Engineer: The target is a peptidyl-prolyl cis-trans isomerase from Chishuiella changwenlii, possibly one domain of it. Its site combines strands, loops and helices, and the binder is a nanobody, numbered sequentially along its chain.

Target: MGVAELLQKRKKELAEKNAAEGLAFREAFKQNENVIETPSGLLYEIITKGDGVMPVMSDTVLCHYHGTNINNEVFDSSVQRKKPAAFPLENVIKGWAEGVLLMPVGSKYRFVINPELGYKNREISKELGPQSTMIFEIDLLGIL

Starting nanobody: EVQLVESGGGLVQAGGSLRLSCVASGITVSESMLAWYRQPPGNERDWVATIGSIMIDYADSVKGRFTVSRDNAKNTLYLQMNSLEPEDTATYYCWDVNRDIWGQGTLVTVSS

Structure prediction before any mutation:
Amino acid sequence: MGVAELLQKRKKELAEKNAAEGLAFREAFKQNENVIETPSGLLYEIITKGDGVMPVMSDTVLCHYHGTNINNEVFDSSVQRKKPAAFPLENVIKGWAEGVLLMPVGSKYRFVINPELGYKNREISKELGPQSTMIFEIDLLGIL
Amino acid sequence: EVQLVESGGGLVQAGGSLRLSCVASGITVSESMLAWYRQPPGNERDWVATIGSIMIDYADSVKGRFTVSRDNAKNTLYLQMNSLEPEDTATYYCWDVNRDIWGQGTLVTVSS
């Protein structure tokens, strides 16, 4: 077996493991009464419902966010950095765009994002490999 | 507009070293999650390394040989590649993870 074939086999095995563990996590998360599932499979929970305007796809939004894998290992966090970030909704992953469009300004939601709405087979770190489920808490602070 | 431009690729002998650069515009490198990927000829893109504001990580195949770093004054991401092997031959890409934007790539060829 060549090096390229071995790498692909290992990547496929990791993807299968992550997919199975992520699915189990999402199935358990759905059992909470406060969890809502969209038609795309995006899961969310409203932590704080704001009373502001709703963003549209053409907007740039200002957010605080905190992202983990299903084992609560942080891979990115504006909260820990203590500096909010701005994102054109046209330039984010599908789950973020769909999710933020549901949020009035002033809201904080928790999202559980299936791989198809995230990075699919791409890797970000050893803890966020192919077919990973991501958890984001997003505070929508404003529309720029 | 966000743009990423890789450079520094070329032909290098096995055991050699090479430093790749990714010059960013439209983002602040020190506040972004950025990654290096590589695509060997005829294969899929493979993850190499990621650097963010709170983490840095490497694929097992490059750990100890490659180092990712940033120069905030130049808004540039670097990949220092040491002890290069023919298996490291690939087109190397810079990726803005948050915004899902890729550079055009730079070719590294490692020969015996």

Analyst: The structures are models, and every outcome is computed from them rather than measured. The site offers aromatic residues such as Phe75, Phe87 and Tyr119, charges such as Asp76, and a loop running from Arg122 to Lys126.

Engineer: What does M55I do in CDR2?

Analyst: It ranks far higher than the start and is carried forward. Met55 only grazes target Phe75 and Ser125, whereas Ile55 rests against Phe75. A branched, less flexible side chain may fit that ring better. Binder Asp57 also gains a salt bridge to target Lys126 and loses a close approach to the like-charged Glu127, which could contribute.

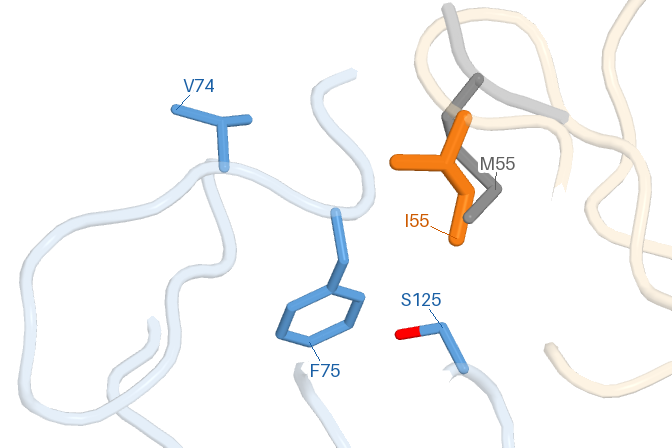
M55I beside target Val74, Phe75 and Ser125, with the old side chain gray, the new one orange and target residues blue. Dashes in these pictures mark polar contacts in a single prediction; the text goes by what most predictions agree on, which may be fewer bonds.

Engineer: And R99Y, in CDR3?

Analyst: The calculation strongly disfavors it against the M55I design. Arg99 hydrogen-bonds to the backbone of target Ala86 and lies against Phe87. Tyrosine trades both for contact with Pro88, probably because its rigid ring cannot place a donor where arginine does.

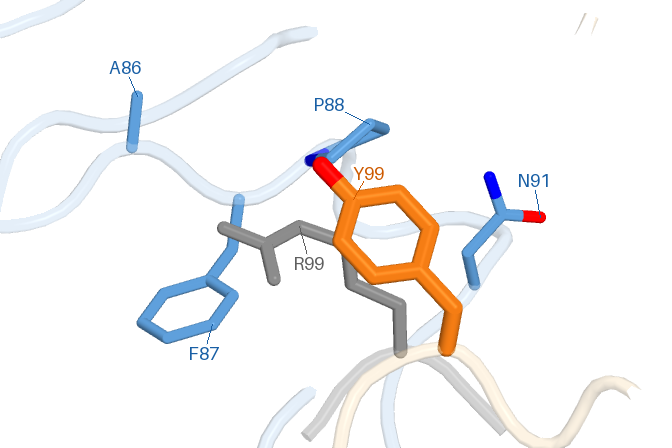
R99Y with target Ala86, Phe87, Pro88 and Asn91.

Engineer: How does M33R fare in CDR1?

Analyst: It ranks far lower than the best design so far. Met33 sits against target Phe75 and Asp76. The arginine design has no reliable pose, so its contacts are unknown. Despite the nearby aspartate, burying a charge beside the phenyl ring may be costly.

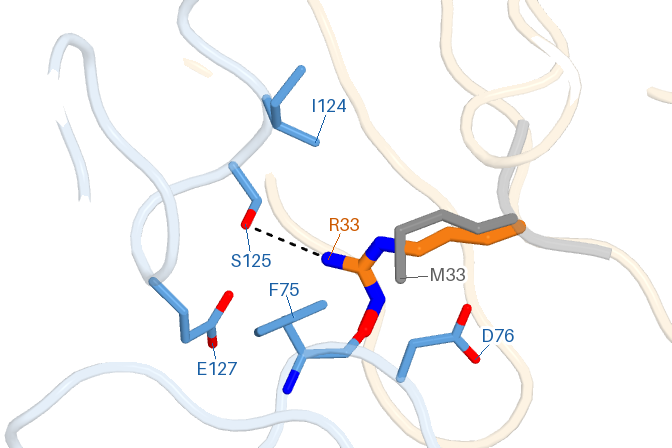
M33R with target Phe75, Asp76 and Ile124.

Engineer: What about D100N in CDR3?

Analyst: That mutation is heavily disfavored. Asp100 forms a salt bridge with target Arg122. Asparagine is similar in size but neutral, suggesting that the charge matters, though the new complex is too uncertain to describe.

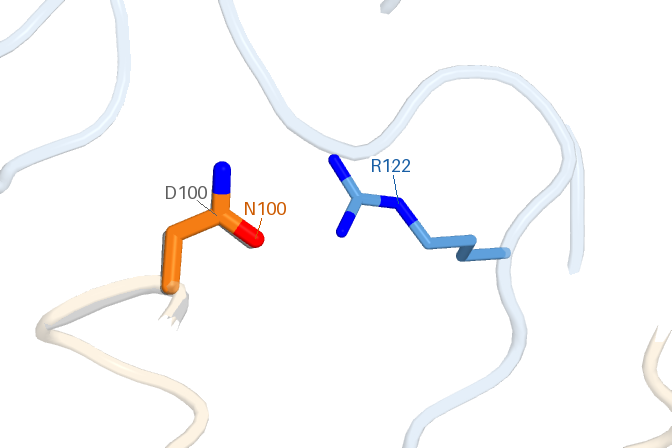
D100N laid onto the earlier design's pose, beside target Arg122.

Engineer: And D100E?

Analyst: It falls far below the M55I design. Glutamate gives up target Arg122, instead touching Ile93 and hydrogen-bonding to its backbone. Elsewhere, binder Glu31 and Thr50 lose packing with target Arg81 and Ile124, respectively, and binder Asp57 loses its bridge to target Lys126. Charge alone seems insufficient, and aspartate's shorter length probably positions it for Arg122.

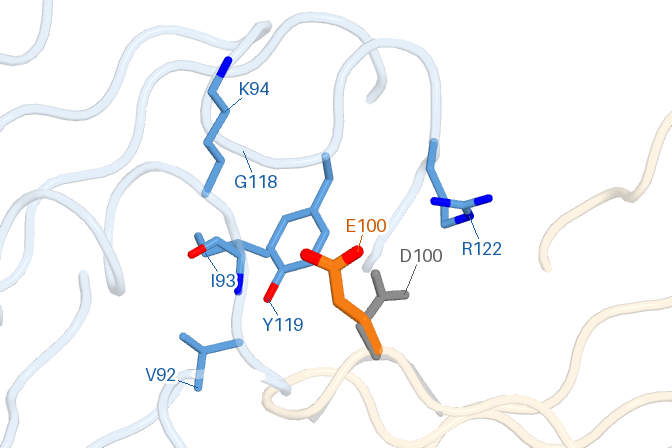
D100E with target Ile93, Tyr119 and Arg122.

Engineer: Where does V97K, also in CDR3, rank?

Analyst: Much lower. Val97 nestles against target Tyr119 and Ile124, and its backbone hydrogen-bonds to Tyr119. Lysine still touches Tyr119 and gains a salt bridge to target Asp76, but loses that hydrogen bond and the Ile124 contact. Binder Thr50 also stops packing against Ile124. The new charge pair apparently cannot repay the loss of a compact hydrophobic fit.

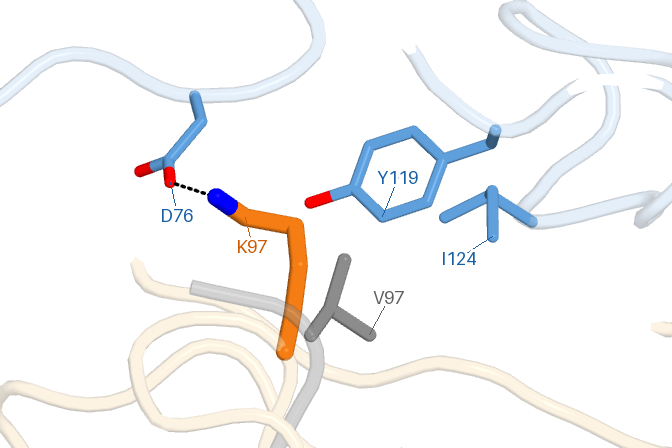
V97K with target Asp76, Tyr119 and Ile124.

Engineer: What happens with M33Y?

Analyst: The calculation disfavors it by a wide margin. No dependable pose shows what replaces methionine's contacts with target Phe75 and Asp76. A rigid ring may be hard to accommodate where a flexible chain fits.

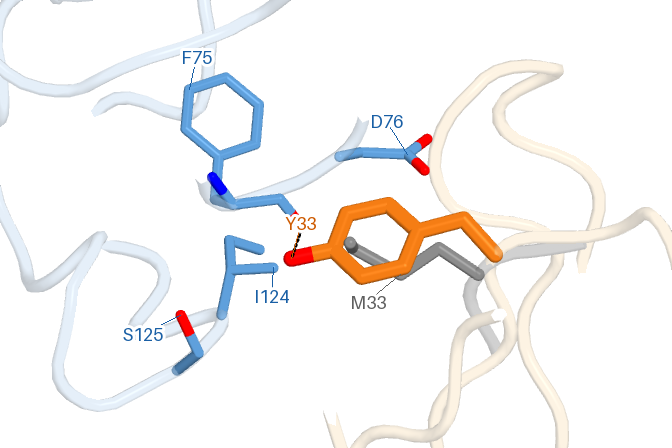
M33Y with target Phe75, Asp76, Ile124 and Ser125.

Engineer: And R99N?

Analyst: This design ranks far lower. Its placement on the target is uncertain, but asparagine is neutral and much shorter than arginine, so it plausibly cannot reach the target's Ala86 backbone while lying along Phe87.

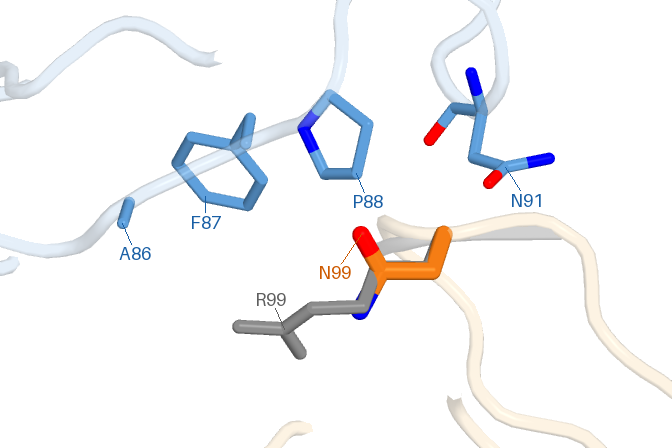
R99N laid onto the earlier design's pose, near target Ala86, Phe87 and Asn91.

Engineer: How about M33F?

Analyst: It is strongly disfavored, leaving M55I as the best design so far. Phenylalanine keeps methionine's contacts with target Phe75 and Asp76 and adds Ile124, so the contacts do not explain the drop. Taken with arginine and tyrosine, it suggests a preference for a slender, flexible, uncharged side chain.

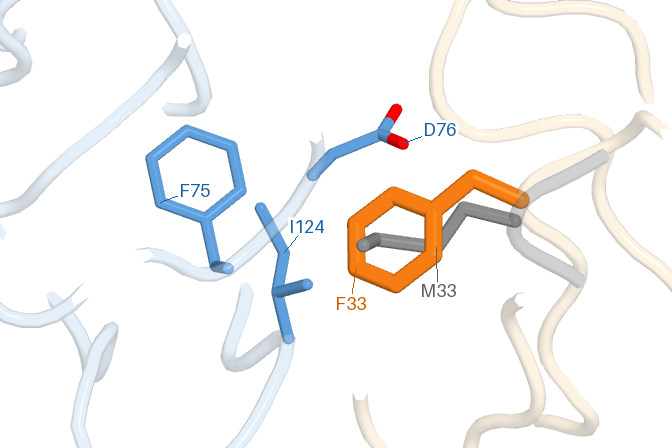
M33F with target Phe75, Asp76 and Ile124.

Engineer: What does I54V do in CDR2?

Analyst: It ranks higher and is kept alongside M55I. Ile54 touches target Val74, Phe75, Asp76 and Gln80. Valine, one carbon smaller, keeps Val74 and Asp76 and exchanges the others for Ser77. Neighboring binder Ser53 now leans on target Arg81 instead of hydrogen-bonding to it. The smaller side chain may let the loop settle more easily, though the contacts show no obvious gain.

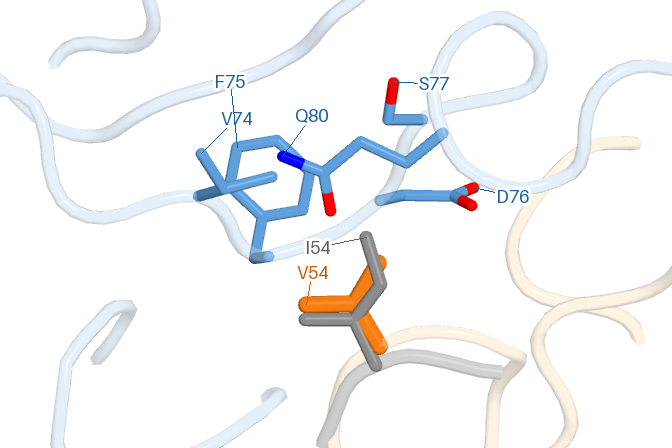
I54V with target Val74, Phe75, Asp76, Ser77 and Gln80.

Engineer: On that background, what about R99Q?

Analyst: It ranks far below I54V/M55I. In that design, Arg99 bonds to the target's Ala86 backbone and touches Phe87 and Asn91. Glutamine retains only Asn91, adding a hydrogen bond to it, which seems a poor substitute for arginine's span across this patch.

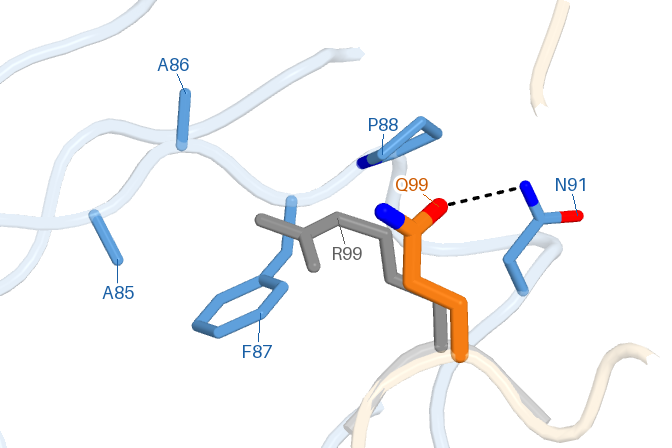
R99Q with target Ala86, Phe87 and Asn91.

Engineer: And R99D?

Analyst: The calculation strongly disfavors it, and no trustworthy pose emerges. Aspartate is short, negative and unable to donate arginine's hydrogen bond to the target's Ala86 backbone, which may account for the result.

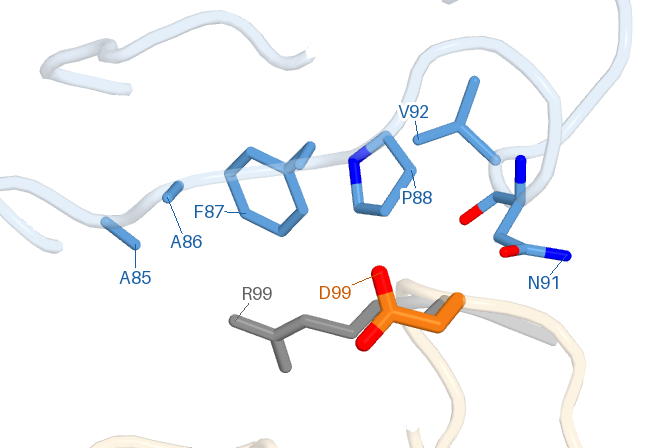
R99D laid onto the earlier design's pose, near target Ala86, Phe87, Asn91 and Val92.

Engineer: How does R99W compare?

Analyst: It ranks much lower than the best design so far. Like tyrosine, tryptophan meets target Pro88 in place of arginine's partners. Bulk does not appear to replace arginine's combination of reach, charge and hydrogen bonding.

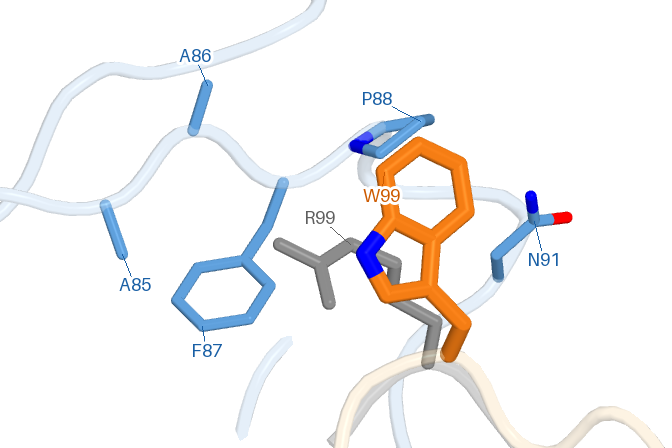
R99W with target Ala86, Phe87, Pro88 and Asn91.

Engineer: What about Y58W in CDR2?

Analyst: It ranks lower, so Tyr58 stays. Either ring makes only glancing contact with target Lys126, and the contacts leave the difference unexplained.

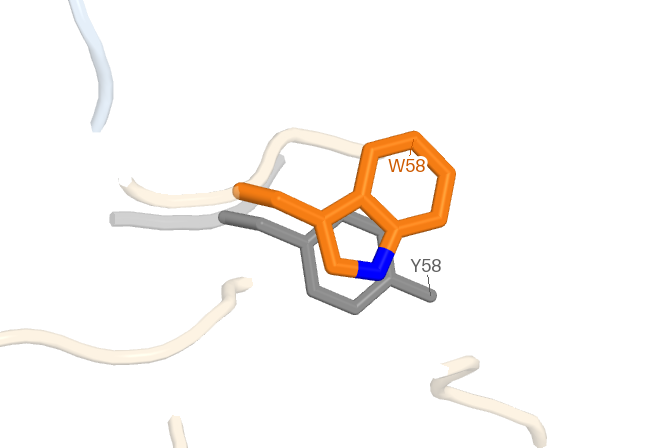
Y58W, with no target residue close enough to be drawn.

Engineer: And N98M in CDR3?

Analyst: The calculation favors it over I54V/M55I, and it is kept. Asn98 hydrogen-bonds to target Asp76 and touches Phe87. Methionine gives up that bond but reaches target Tyr65, Trp96 and Phe136 while keeping Phe87. A flexible nonpolar chain probably suits this aromatic pocket better than a short amide. Binder Ser53 also regains its hydrogen bond to target Arg81, and binder Val54 picks up target Phe75.

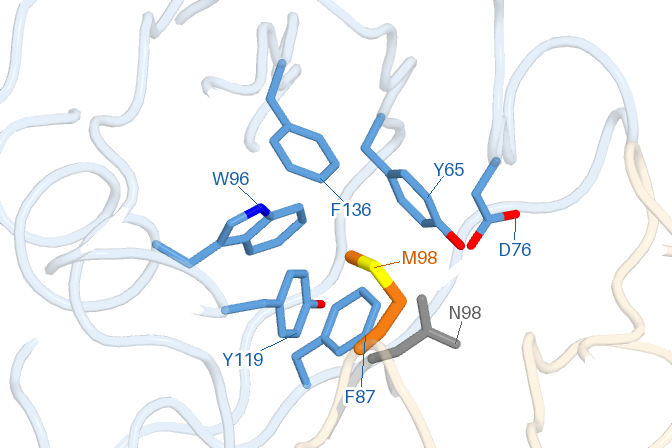
N98M with target Tyr65, Asp76, Phe87, Trp96 and Phe136.

Engineer: Which design is best overall?

Analyst: I54V/M55I/N98M, which ranks far higher than the start and has a confidently predicted interface.

Final nanobody: EVQLVESGGGLVQAGGSLRLSCVASGITVSESMLAWYRQPPGNERDWVATIGSVIIDYADSVKGRFTVSRDNAKNTLYLQMNSLEPEDTATYYCWDVMRDIWGQGTLVTVSS

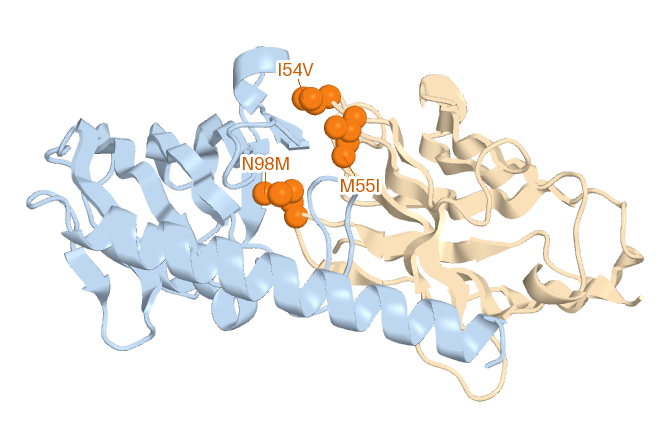
The whole final complex, with the target pale blue, the binder pale orange and the side chains changed by I54V/M55I/N98M as orange spheres.

Engineer: So what does this target want from a binder?

Analyst: The predictions favor nonpolar side chains shaped to fit its aromatic surfaces. That means flexible Met98 in the pocket of target Tyr65, Phe87, Trp96 and Phe136, slender Met33 and branched Val54 and Ile55 around target Phe75, and compact Val97 against target Tyr119 and Ile124.

They also favor polar residues of a particular reach: long Arg99 for the target's Ala86 backbone, and short, acidic Asp100 for its Arg122. In the final model, binder Tyr37, Trp47, Thr50, Asp57, Tyr58, Asp60 and Trp95 hold the target's loop from Arg122 to Lys126 through packing, backbone hydrogen bonds and salt bridges, while binder Glu31 pairs with target Lys83. Among these, only position 58 is varied, and tyrosine outranks tryptophan.

The predictions argue against rings or arginine at binder position 33, lysine at 97, replacing Arg99, and neutralizing or lengthening Asp100. A new salt bridge or hydrogen bond need not improve predicted binding when it displaces contacts that already fit.